The target is a type II toxin-antitoxin system MqsR family toxin from Xanthomonadaceae.

Target sequence: MEHAGPLYALAEVRQIIATGKVTFSMDAEADYQELGLSKEEAIECINVLLPSEYRRSLSYEKQQPFDDYVTNPQKVPSEPRPVQLYIKFRIPSPRSVYYLYVTSFHKSNSL

Starting minibinder sequence: QLDRPFTNRELDRIDRLADRYLASQGINPRKVVTQSVRPADDGIPGSLTVTARVRLDGVIRTFVYTINLYAQ

In silico complex, binder last:
């Protein structure tokens, strides 16, 4: 069970969002902008993530691991119909300050 | 090999290559619950070992395989 759920509890993610400490990578920022979202709207997509939307945890040597999510369909300005989003992030704590680092924020590909 | 973390583009490519391998084996990549990636200990540049734990038919199965970050 200890490996079957997200590495970063959604309650913790929401607490960090409330502090305003959210950073998007250049690619993730371009992705949500292409969807027609403001930064605040993109953050809200993360803030409302559900446990059922969790997909997997990804570990890479010499890097802090990530959680990724595939959302239920979301209405976004760039798309005529709701689309699923792929969102990937981790919670680094440089100098003991926790922040949410989002590295992917794009339409999910069909499986 | 440089002792640096992967870039975000490299991570995205790693994830795509790992999913592509599983799909080629008939395994739905959406069923992966954990994925761990480490350099393969085979001396080949860009060679990575992927360990994927996958939920199939109500059980977790582990697949270990090699991908190459620099191959197309």
């Amino acid at each position: 069970m200890e490996h079957a759920g997200p590495l970063y509890a959604l309650a913790e993610v929401r607490q960090i969002i409330a502090t305003g400490k959210v950073t998007f990578s250049m690619d993730a920022e371009a992705d949500y902008q292409e969807l027609g979202l403001s930064k605040e709207e993109a953050i809200e997509c993360i803030n409302v993530l559900l446990p059922s939307e969790y997909r997997r945890s990804l570990s890479y040597e010499k890097q802090q691991p990530f959680d990724d999510y595939v959302t239920n369909p979301q209405k976004v300005p760039s798309e005529p119909r709701p689309v699923q989003l792929y969102i990937k992030f981790r919670i680094p704590s440089p100098r003991s300050v926790y922040y949410l680092y989002v590295t992917s924020f794009h339409k999910s590909n069909s499986l | 090999q440089l002792d640096r973390p992967f870039t975000n583009r490299e991570l995205d490519r790693i994830d795509r290559l790992a999913d592509r391998y599983l799909a080629s084996q008939g395994i739905n990549p959406r069923k992966v619950v954990t994925q761990s990636v480490r350099p393969a200990d085979d001396g080949i540049p860009g060679s990575l070992t992927v360990t994927a734990r996958v939920r199939l038919d109500g059980v977790i199965r582990t697949f270990v395989y090699t991908i190459n970050l620099y191959a197309q």

All structures and binding outcomes described here were computed, and none was measured.

The first variant made the substitution R38L in the binder's first strand, where R38 lay against target E61. Predicted binding was essentially unchanged, so the starting design remained the baseline. Leucine also rested on E61, suggesting that this contact did not need a positive charge.

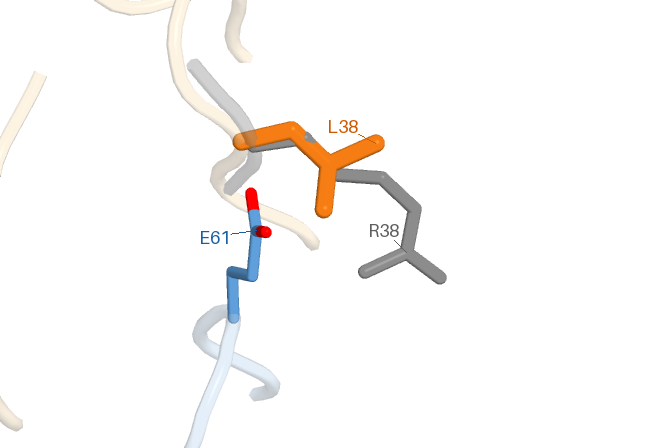
R38L is shown beside target E61, with the old side chain in gray, the new one in orange and the target in blue. These views use one predicted model apiece and draw its polar contacts as dashes; the text follows the consensus of the predictions, so the two can differ.

P5N replaced a binder loop proline that touched target Q63. It came out level with the baseline in the prediction and was not kept. Asparagine preserved the contact, so the rigid proline ring appeared dispensable.

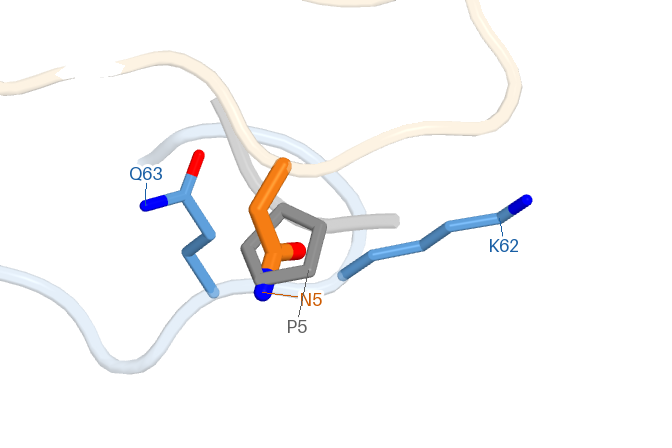
P5N is shown with target K62 and Q63.

In the first strand, T34D put an acid in place of a threonine that leaned on target H3. The prediction hardly moved, and the baseline stood. Aspartate only grazed target R56 and S57, and binder R9 lost its salt bridge to target D27, hinting that neither original contact contributed much.

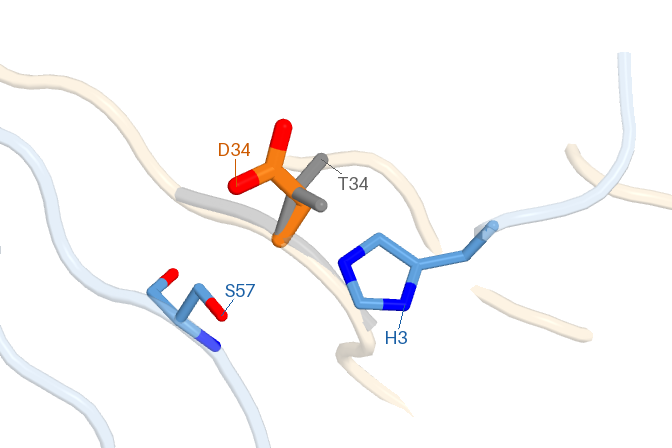
T34D is shown with target H3 and S57.

R9L+R30V removed two binder arginines. R9, in the first helix, paired with target D27, while R30, in a loop, lay against target V70 and the similarly charged R55. The pair was predicted to diminish binding sharply and was discarded. No reliable bound arrangement emerged, so the loss could not be traced to either substitution.

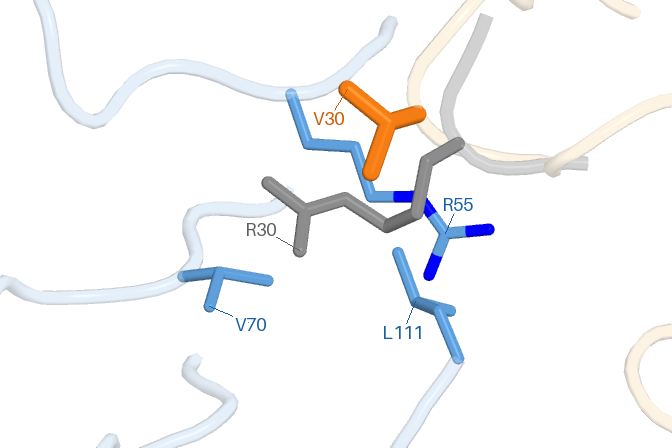
R30V is shown with target R55, V70 and L111, with the variant superimposed on the earlier design's pose.

D15Q neutralized a first-helix aspartate that formed a hydrogen bond with target Y60 and a salt bridge with target K88. This variant came out behind in the prediction and was dropped. Its placement on the target was uncertain, but glutamine can hydrogen-bond without forming a salt bridge, making the missing charge a plausible cause.

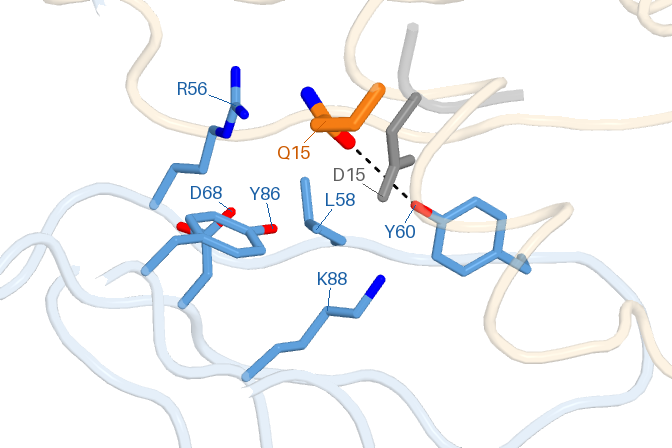
D15Q is shown among target R56, L58, Y60, D68, Y86 and K88.

V33D+Q35Y altered the binder's first strand. Both original residues made backbone hydrogen bonds with target S57, and Q35 also bonded to target S59 and touched L58. The combination was predicted to diminish binding and was set aside. It yielded no dependable pose. Aspartate is a poor strand former and may have disturbed the pairing, though the bulky tyrosine could also have been responsible.

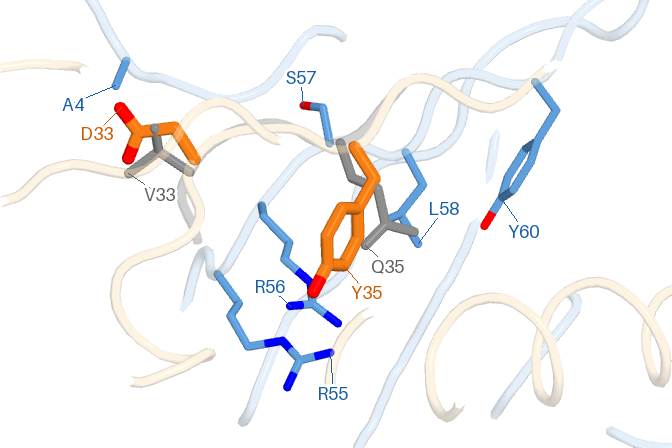
V33D+Q35Y is shown with target A4, R55, R56, S57, L58 and Y60.

D12E lengthened a first-helix acid that formed a salt bridge with target K88. It was predicted to boost binding and became the baseline. Glutamate traded that bridge for hydrogen bonds to target S104 and H106. Its extra methylene probably brought these partners within reach, while binder D15 remained available to pair with K88.

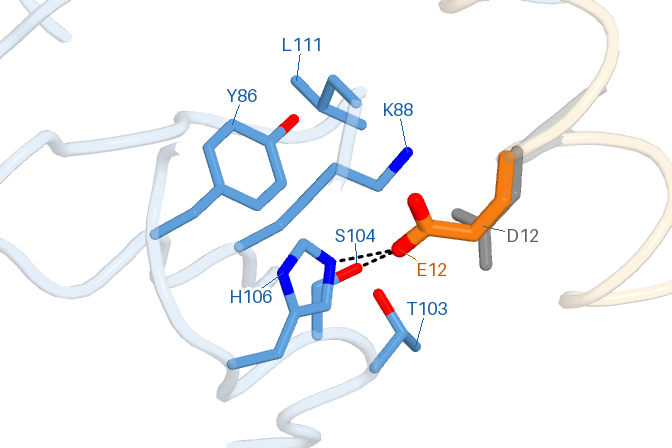
D12E is shown with target Y86, K88, T103, S104, H106 and L111.

F6I+E12Q changed that glutamate, the partner of target S104 and H106, along with a loop phenylalanine that made a backbone hydrogen bond to target Q63. The variant came out far behind in the prediction and was rejected. It could not be positioned with confidence. Losing the charge, the aromatic ring or both might have been the cause.

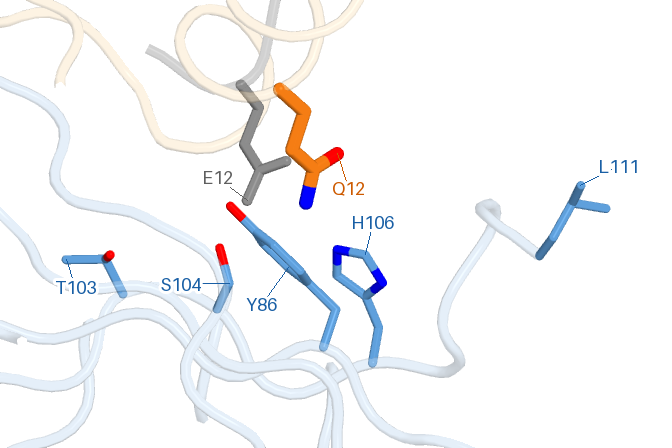
E12Q is shown with target Y86, T103, S104, H106 and L111.

V33L+S36M enlarged two first-strand residues: V33, whose backbone paired with target S57, and S36, which only brushed target S59. Together they were predicted to diminish binding, and neither was retained. Leucine kept the backbone bond and methionine settled against S59, so the contacts did not explain the decline.

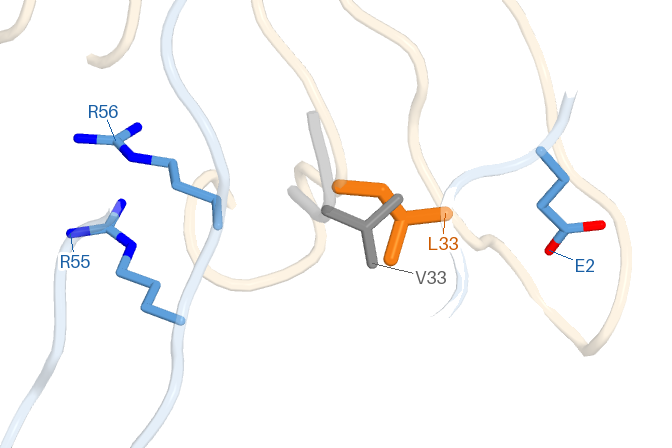
V33L is shown with target E2, R55 and R56.

Next came L11M+R53Q. Binder L11, in the first helix, sat against target Y60 and F66, and binder R53, in the second strand, formed a salt bridge with target E2. The variant came out far ahead in the prediction, and both substitutions entered the baseline. Methionine kept the aromatic contacts and added target Q63, binder I14 now met Y60, and Q53 had no lasting target contact. A flexible methionine may have improved the helix's fit, but its effect was not separated from that of R53Q.

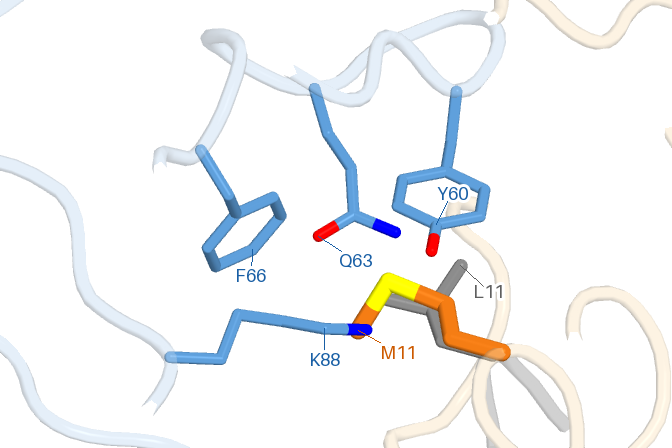
L11M is shown with target Y60, Q63, F66 and K88.

I14V+Q35K shortened the helix residue now touching target Y60 and charged the strand residue lying against target L58. This was predicted to diminish binding greatly, leaving the baseline in place. Valine lost steady contact with the target, and binder M11 lost target Q63. Lysine preserved the backbone bonds but sat near target R56, so charge repulsion and looser packing were both possible causes.

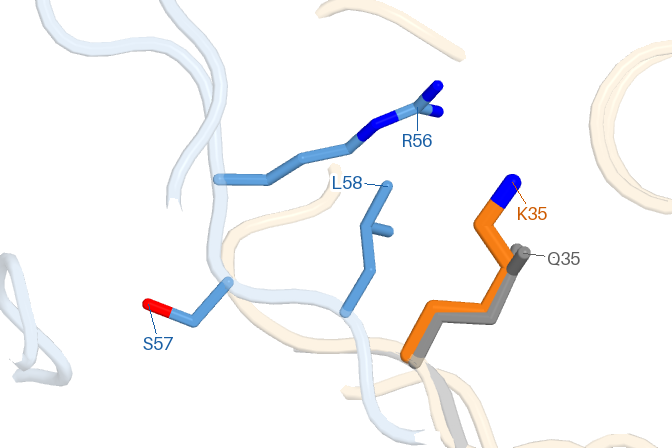
Q35K is shown with target R56, S57 and L58.

M11T put a small, polar residue where methionine had touched target Y60, Q63 and F66. It came out ahead in the prediction and was carried forward. Threonine retained only the Y60 contact, while binder N8 switched its hydrogen bond from target S25 to Y101. The way the helix was seated may have mattered more than how much surface position 11 covered.

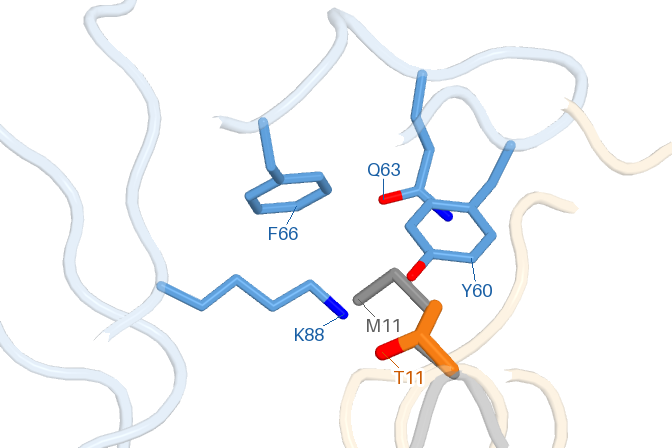
M11T is shown with target Y60, Q63, F66 and K88.

R9A trimmed the helix arginine that lay against target D27 in a salt bridge. Predicted binding stayed about the same, and so the baseline kept arginine. Alanine scarcely reached D27, implying that the bridge added little. The earlier loss with R9L+R30V therefore more likely arose from introducing leucine or replacing R30.

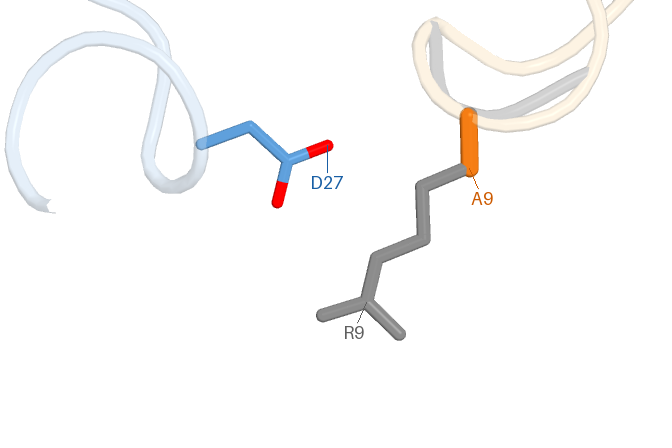
R9A is shown beside target D27.

P5N+Q35F revisited the loop proline touching target Q63 and the strand glutamine touching target L58. The variant came out behind in the prediction and was not adopted. Asparagine still met Q63, and phenylalanine kept the backbone bonds while contacting target R56, L58 and Y60. Binder R55 also reached target H3, but binder N8 and R38 lost their respective links to target Y101 and E61. Since P5N alone had been neutral on an earlier baseline, the ring was the likelier cause, perhaps by shifting the interface.

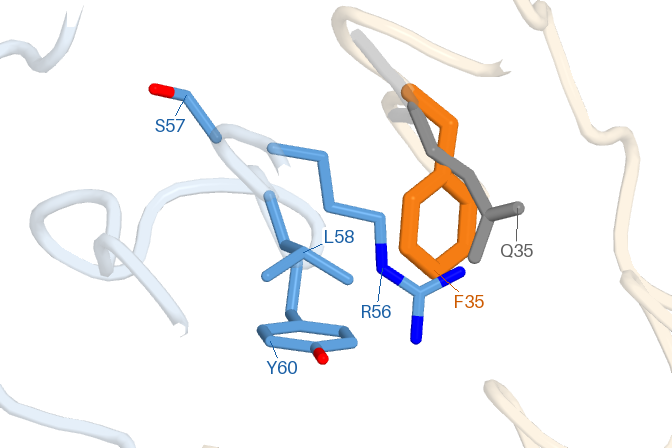
Q35F is shown with target R56, S57, L58 and Y60.

N8W replaced a first-helix asparagine that hydrogen-bonded to target Y101 and touched target T103. It was predicted to diminish binding severely and was discarded. Tryptophan kept both interactions and added packing against target F66 and Y101, so the contacts alone did not account for the result. The large ring may have crowded the site.

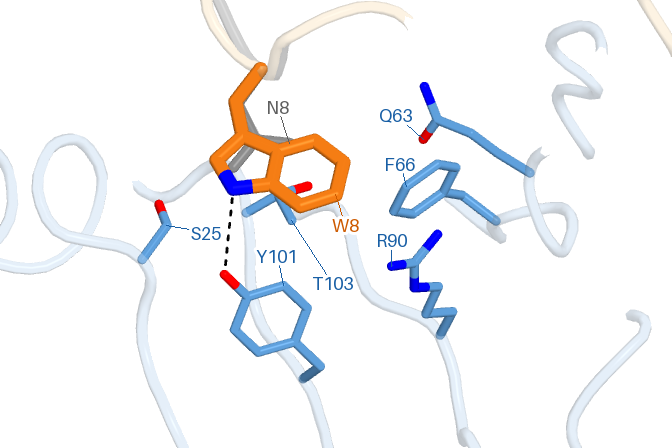
N8W is shown among target S25, Q63, F66, R90, Y101 and T103.

D19F exchanged a first-helix aspartate, salt-bridged to target R55 and R56, for an aromatic residue. It came out far behind in the prediction and was not kept. Phenylalanine merely lay against R56, probably a poor replacement for a negative charge beside two arginines.

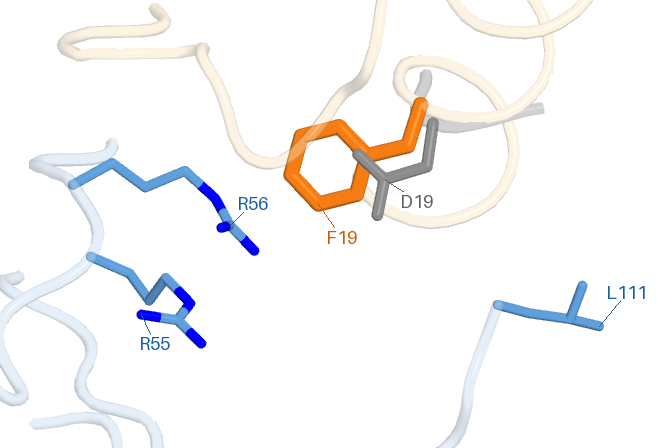
D19F is shown with target R55, R56 and L111.

The best design overall carried L11T+D12E+R53Q and came out far ahead of the starting design in the prediction, with a confidently modelled interface.

Final sequence: QLDRPFTNRETERIDRLADRYLASQGINPRKVVTQSVRPADDGIPGSLTVTAQVRLDGVIRTFVYTINLYAQ

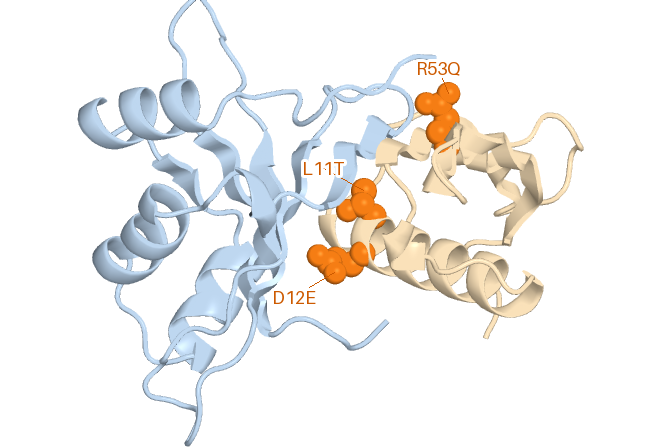
The whole final complex is shown with the target in pale blue, the binder in pale orange and the side chains that differ from the start as orange spheres.

Against this target, the predictions favored a binder helix with an acidic face: E12 reaching target S104 and H106, D15 engaging target Y60 and K88, and D19 pairing with target R55 and R56. Glutamate outperformed aspartate at position 12, and every variant that removed one of these charges fell behind, although E12Q was never tested alone. Nearby, compact polar side chains were preferred, with threonine over methionine at binder position 11, against target Y60, and asparagine over tryptophan at position 8, beside target Y101.

The predictions also favored a binder strand pairing its backbone with target S57, S59 and E61 through V33, Q35 and V37. All variants altering V33 or Q35 lost ground, though each carried two substitutions. Binder positions 5, 9, 34 and 38 each tolerated a single substitution without benefit. The changes to avoid in these models were neutralizing the helix acids, placing a large ring at position 8 and, less certainly, putting an aromatic or positive side chain at position 35, near target R56.